# Side-chain replacements in a minibinder for a Haloprofundus protein

The target was the halobacterial output domain-containing protein from Haloprofundus.

Target sequence: MTPGPNAKTYECRKGERPSDTVVRAVADATTTDELSLPPLLDALDPDALDDLLRPFEANPTRGRVVEFHYAGVHVSAFADGRVVVQPH

Starting binder sequence: MKRTKEEVEVYGRLLAELLKKGNVKKSSLKGFYEFAEEYRKQNGMSEEEIEEIKREALEEYYNQ

Modelled complex:
Amino acid sequence: MTPGPNAKTYECRKGERPSDTVVRAVADATTTDELSLPPLLDALDPDALDDLLRPFEANPTRGRVVEFHYAGVHVSAFADGRVVVQPH
Amino acid sequence: MKRTKEEVEVYGRLLAELLKKGNVKKSSLKGFYEFAEEYRKQNGMSEEEIEEIKREALEEYYNQ
Repeated sequence: MTPGPNAKTYECRKGERPSDTVVRAVADATTTDELSLPPLLDALDPDALDDLLRPFEANPTRGRVVEFHYAGVHVSAFADGRVVVQPH
Repeated sequence: MKRTKEEVEVYGRLLAELLKKGNVKKSSLKGFYEFAEEYRKQNGMSEEEIEEIKREALEEYYNQ
């Protein structure tokens, strides 16, 4: 998916799992408290997401990506630690 | 940097698991196919050979 003009990009923080980055990014992009968001598990298996996006030891920047809907927005999560949120 | 067969297999297997949930978009397969194509090119592999690897990696999704 090509991001639209309102797409927002977030980066993984130190020690943060991809699933954690997704929740934080969506909360920020939608101006919503994280505790008010539906559980990420409603959209996908967070452990599988984390495992898929975890860098392989030799190739931490490999181009793996998962696209999904969560909390009413489109999310693209990348293995390089980026999460792109397309609100509305 | 070269992609390995294991990386293609793991990517496909985990993606297949994620796709079981309806909210994960089928467009995510595009990323996997591009990843597998780079593996094929890097290893001088035929299209027929990589199709077998892709099919096996996604087997759980297609056999559900």

All structures and changes in binding described here were predicted, not measured.

## The central loop and the amino terminus

The first design changed Lys25 to Leu in the loop between the binder's helices, and the predicted effect on affinity was strongly detrimental. Lys25 had formed a backbone-to-backbone hydrogen bond with target Glu67 and rested against Glu67, Phe68 and His74. The variant could not be placed reliably on the target, so its contacts offered no explanation.

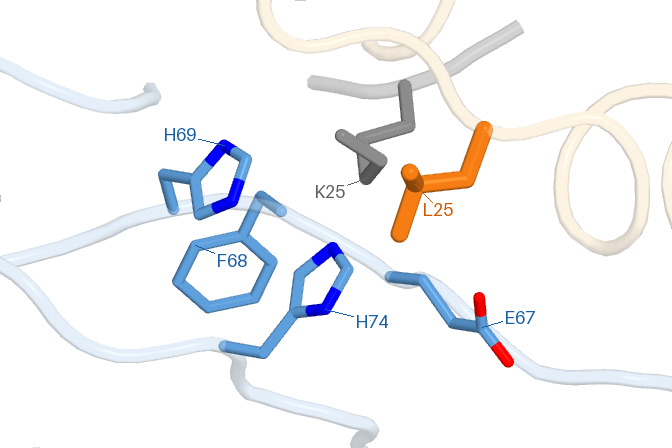
Lys25 to Leu, with the old side chain gray, the new one orange, and target Glu67, Phe68, His69 and His74 blue. The close-ups each come from a single predicted structure, whose polar contacts are dashed; the text counts only contacts that most of the models share.

Replacing Lys25 with Ser and Ser28 with Leu was predicted to give a much poorer binder than the starting sequence. Ser28, in the second helix, had hydrogen-bonded to the backbone of target Glu67, which a leucine side chain cannot do. No dependable complex emerged, and either replacement could have been responsible.

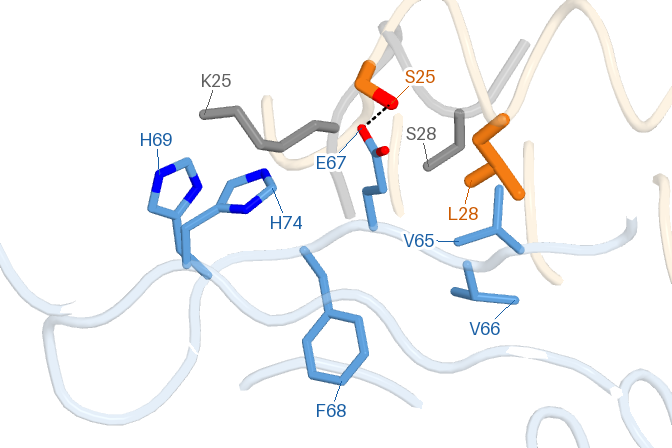
Lys25 to Ser and Ser28 to Leu, beside target Val65 through His69 and His74.

For the design combining Lys2 to Gly with Asn23 to Tyr, computed affinity declined. Both original loop residues had made backbone hydrogen bonds, Lys2 with target Arg62 and Asn23 with target His69. The new binding geometry was too uncertain to show what became of either.

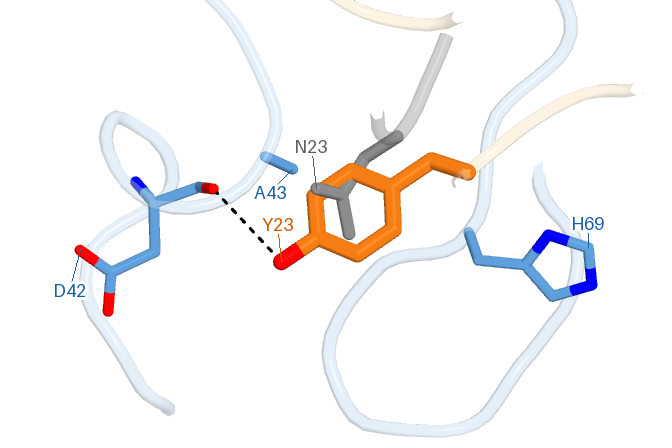
Asn23 to Tyr, near target Asp42, Ala43 and His69.

The expected effect of Met1 to Ser was beneficial. Methionine had leaned on target Asn59, whereas serine found no lasting partner in this model, so the contacts did not account for the gain. This design became the current lead.

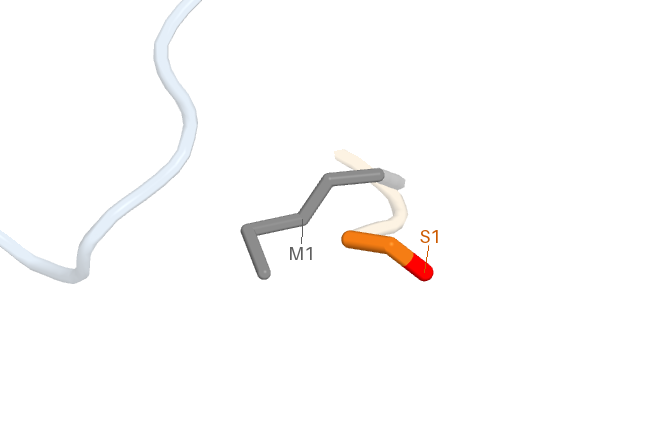
Met1 to Ser, with the old binder overlaid on the new pose and no target residue near enough to draw.

## The first helix and its flanking loops

Against the current lead, Glu7 to Ile was predicted to make a far poorer binder. Glutamate had lain against target Phe56, while isoleucine only grazed Leu52 and Phe56. The binder shifted, its Leu14 trading target Asp51 and Leu52 for Leu44 and Leu49. A branched hydrocarbon at position 7 apparently seated the helix less well.

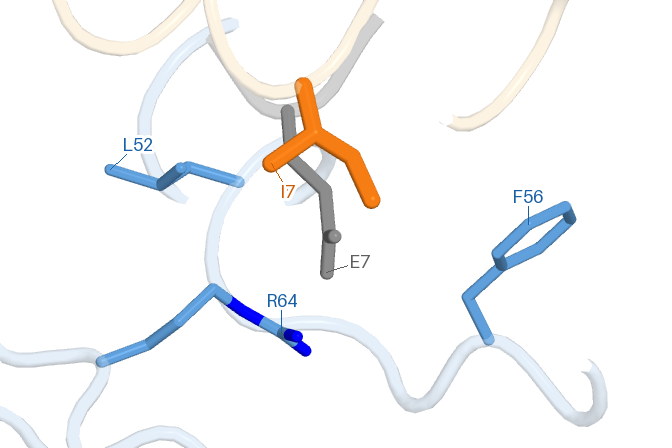
Glu7 to Ile near target Leu52, Phe56 and Arg64, with the old binder overlaid on the new pose.

With Arg3 to Ile and Lys25 to Leu, modelled affinity fell sharply. Position 3 remained at the fringe of target Arg62. Leu25 lay along the target strand but lacked the backbone hydrogen bond that lysine had made with Glu67. The binder also moved, separating its Glu7 from target Phe56 and its Tyr11 from target Arg64, losses that may have contributed.

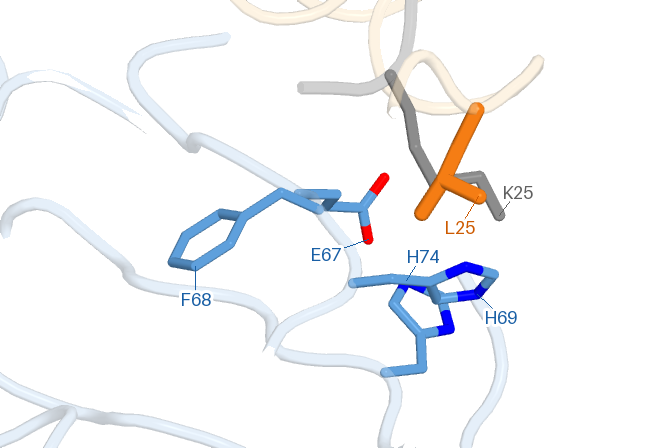
Lys25 to Leu, beside target Glu67, Phe68, His69 and His74.

Pairing Val10 to Arg with Lys25 to Leu had a beneficial effect on predicted affinity. Arg10 retained valine's contact with target Phe56 and added a hydrogen bond to the Asp51 backbone, despite approaching the target's positive Arg54. Leu25 this time preserved the backbone bond to target Glu67, although binder Asn23 lost a hydrogen bond to target His69. Since Leu25 had fared badly before, Arg10 was the likelier source of the gain, but it was not tested alone. Both replacements entered the current lead.

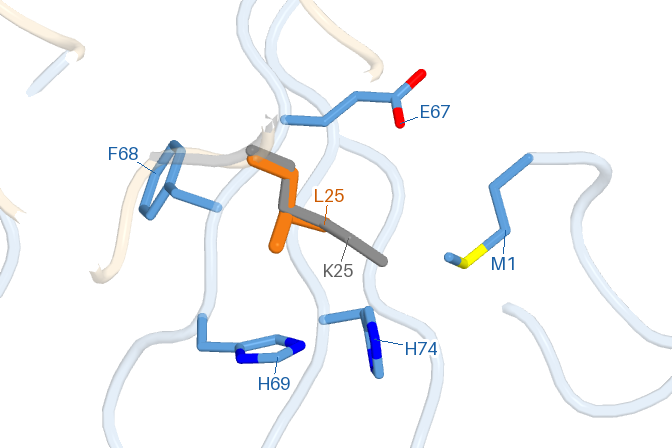
Lys25 to Leu, among target Met1, Glu67, Phe68, His69 and His74.

Leu14 to Trp was expected to leave a poorer binder than that lead. Leucine had fitted against Ala48, Asp51 and Leu52 on a target helix. Tryptophan lost the Asp51 contact, and a shift of the binder drew its Leu18 away from target Leu44 and Ala48. The indole ring was probably too bulky for the site.

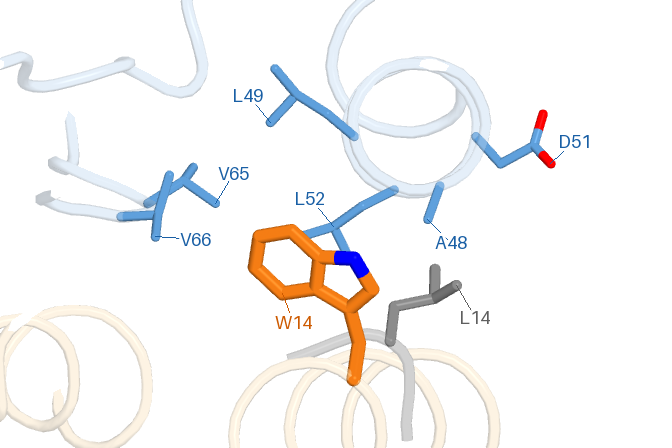
Leu14 to Trp, facing target Ala48, Leu49, Asp51, Leu52, Val65 and Val66.

For Arg3 to Ile with Leu25 to Glu, computed affinity held steady, and the current lead was retained. Ile3 gave up arginine's hydrogen bond to the backbone of target Arg62. Glu25 kept the backbone pairing with target Glu67 and gained hydrogen bonds to His69 and His74, but brought its negative charge close to that of Glu67. These gains and costs may have cancelled.

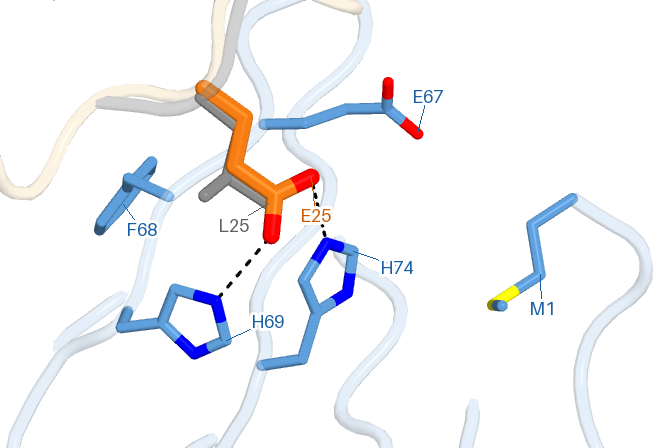
Leu25 to Glu, among target Met1, Glu67, Phe68, His69 and His74.

The predicted effect of Tyr11 to Gln with Val24 to Met was severely detrimental. Tyrosine had spanned target Leu52, Phe56 and Arg64 and hydrogen-bonded to the Gly63 backbone. Glutamine reached only Leu52, touching it and bonding to its backbone. In the loop, Met24 kept target Phe68 but exchanged Leu44 for Val66. Losing the broad aromatic surface was a plausible cause, though the two replacements were not separated.

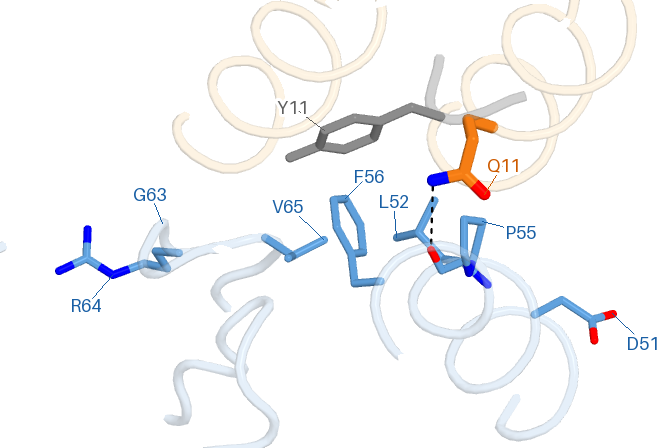
Tyr11 to Gln, with nearby target residues including Leu52, Phe56, Gly63 and Arg64.

## The start of the second helix

Ser28 to Gln was predicted to yield a much poorer binder. Serine's hydrogen bond to the backbone of target Glu67 gave way to packing against Val66, and binder Ser27 also lost its bond to Glu67. Glutamine, although polar, was probably too long to reproduce this close arrangement.

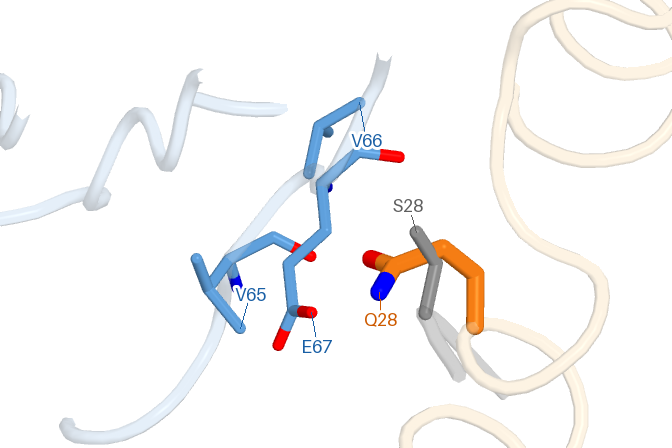
Ser28 to Gln, beside target Val65, Val66 and Glu67.

For Ser27 to Met, modelled affinity dropped steeply. Serine had hydrogen-bonded to target Glu67, whereas methionine merely brushed Leu52, Val65 and Val66. Such glancing hydrophobic contact seemed a poor substitute for a well-placed hydroxyl.

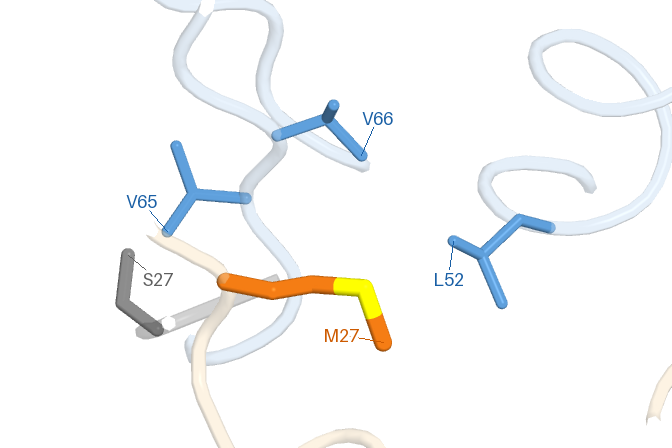
Ser27 to Met near target Leu52, Val65 and Val66, with the old binder overlaid on the new pose.

The computed effect of Ser28 to Phe was strongly detrimental. Phenylalanine lacked the hydroxyl with which serine could bond to the target's Glu67 backbone, and no reliable placement was found. Together with the leucine and glutamine designs, this suggested a need for a small polar residue. The current lead kept both serines.

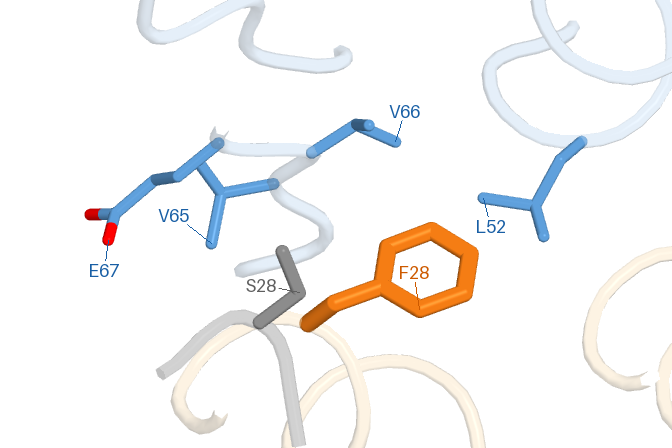
Ser28 to Phe, near target Leu52, Val65, Val66 and Glu67.

## The charged rim and the hydrophobic center

Arg3 to Ile with Glu17 to Lys was predicted to make a better binder. Ile3 lay against target Arg62 in place of arginine's hydrogen bond to its backbone. On the first helix, Glu17 had sat near the similarly charged target Asp45, while Lys17 only skimmed Ala48. Binder Glu7 also gained contacts with target Ala58, and binder Phe35 with target Arg62. Relief of charge repulsion was a reasonable explanation, but neither replacement was isolated. Both were carried forward.

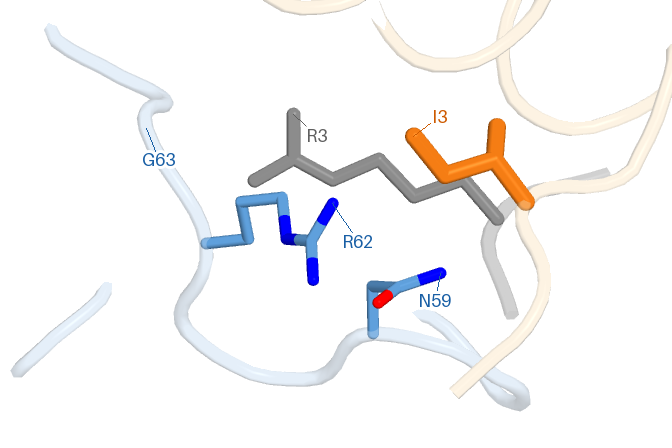
Arg3 to Ile, beside target Asn59, Arg62 and Gly63.

For Glu7 to Asp, expected affinity stayed about level with the current lead, which kept glutamate. The shorter side chain still met target Phe56 but lost its packing and hydrogen bond at Ala58. Given the isoleucine result, acidic or polar character appeared to matter more than reach.

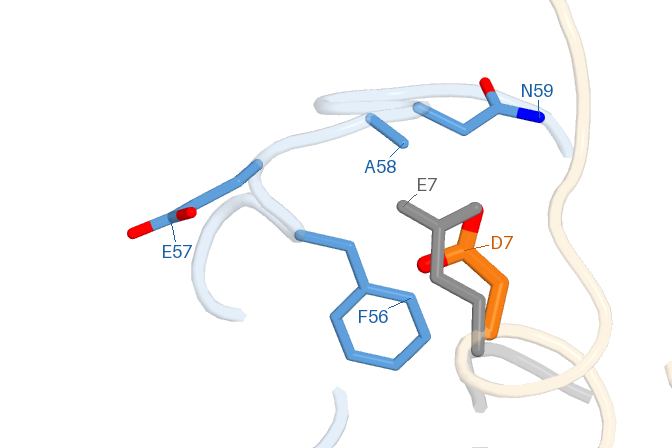
Glu7 to Asp, along target Phe56, Glu57, Ala58 and Asn59.

Gln42 to Tyr, in the second helix, had no appreciable predicted effect and was not adopted. Glutamine had scarcely reached target Arg62, and tyrosine made no persistent contact, consistent with a peripheral position. Binder Ser1 lost a hydrogen bond to target Asn59 without evident cost.

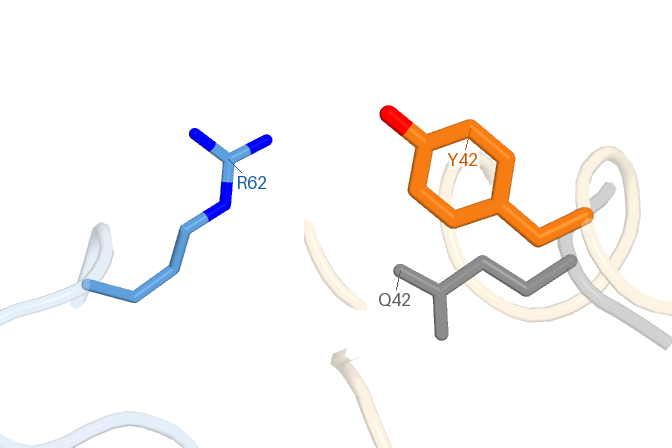
Gln42 to Tyr, near target Arg62.

Arg10 to Lys was predicted to leave binding essentially unchanged. Lysine maintained the contact with target Phe56 but not the hydrogen bond to the Asp51 backbone. A long, positive side chain therefore seemed sufficient without that bond. Arginine stayed in the current lead.

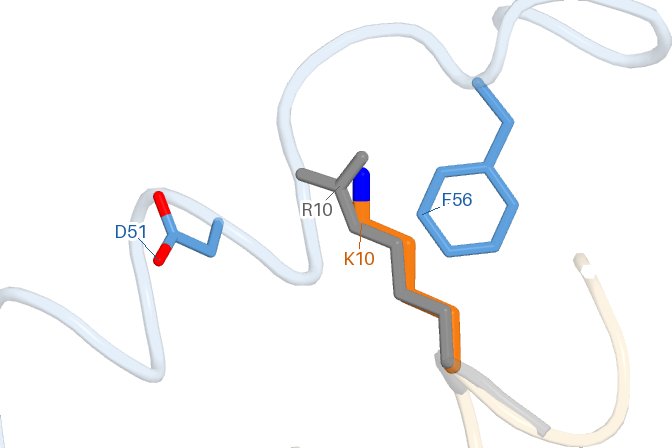
Arg10 to Lys, beside target Asp51 and Phe56.

With Leu18 to Ser and Leu25 to Asp, computed affinity declined greatly. Leu18 had nestled among target Leu44, Asp45, Ala48, Leu49 and Val66, whereas serine offered only a hydrogen bond to the Ala43 backbone. Asp25 kept the backbone pairing with target Glu67 and bonded to His74, but left Phe68 and His69 and put like charge beside Glu67. Because an earlier design had tolerated glutamate at position 25, the vacated hydrophobic patch was the more likely cause, though unproven.

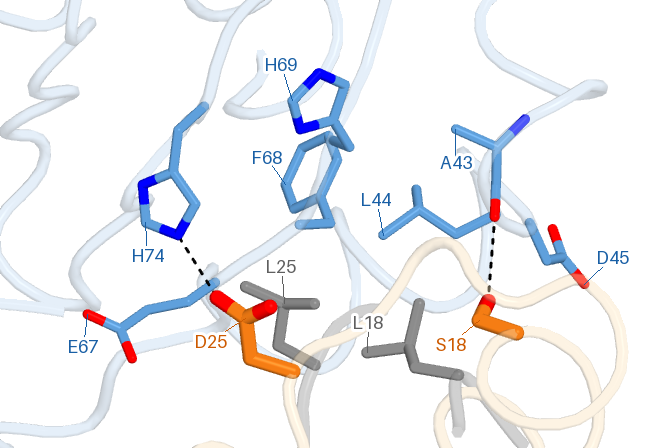
Leu18 to Ser and Leu25 to Asp, with target Ala43 through Asp45, Glu67 through His69, and His74.

The expected effect of Ser1 to Leu with Glu38 to Tyr was detrimental. Leu1 exchanged a hydrogen bond to target Asn59 for contact with Ala58, which binder Glu7 ceased to touch. On the second helix, Tyr38 rested against target Arg62 without glutamate's salt bridge, and binder Phe35 lost its contact with that arginine. The missing charge pair may have mattered, but the design did not isolate it, and neither replacement was kept.

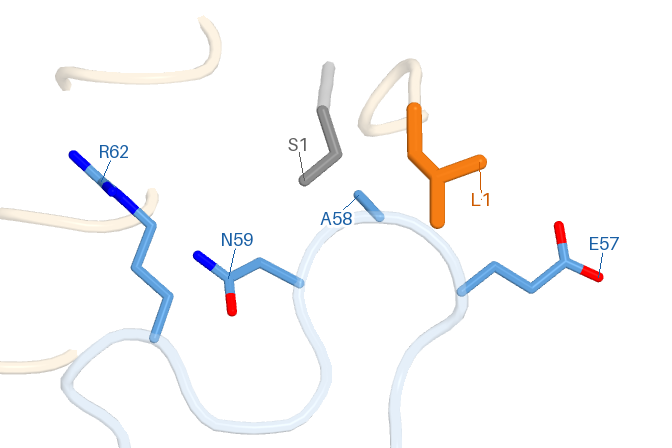
Ser1 to Leu, near target Glu57, Ala58, Asn59 and Arg62.

## The interface as a whole

The best design carried Met1 to Ser, Arg3 to Ile, Val10 to Arg, Glu17 to Lys and Lys25 to Leu. Its interface was modelled with confidence, and its predicted binding was far better than that of the starting sequence.

Final binder sequence: SKITKEEVERYGRLLAKLLKKGNVLKSSLKGFYEFAEEYRKQNGMSEEEIEEIKREALEEYYNQ

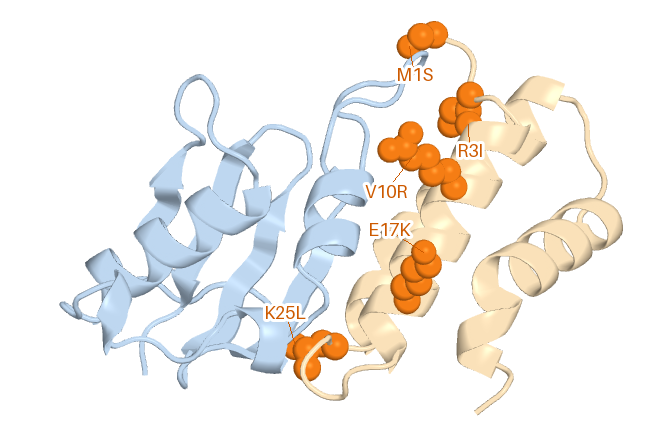
The final complex, with the target pale blue, the binder pale orange, and side chains that differ from the start as orange spheres.

The predictions favored a first helix that laid an aromatic Tyr11 and leucines at positions 14 and 18 across target Leu44, Ala48, Leu49, Leu52 and Phe56. Around this center, they preferred an acidic residue at binder position 7, arginine or lysine at 10, and probably no negative charge at 17, near target Asp45.

Along the target strand, the favored binder paired the backbones of its residues 23 and 25 with target His69 and Glu67, set Val24 against target Leu44 and Phe68, and used small serines at 27 and 28 to bond to Glu67. The side chain suited to position 25 depended on the rest of the sequence. At the rim, serine was preferred to methionine at position 1, while support for Ile3 and Glu38 beside target Arg62 came only from paired replacements. The predictions argued against added bulk at binder positions 14, 27 and 28, a branched hydrophobic residue at 7 and, less directly, smaller polar residues at 11 and 18.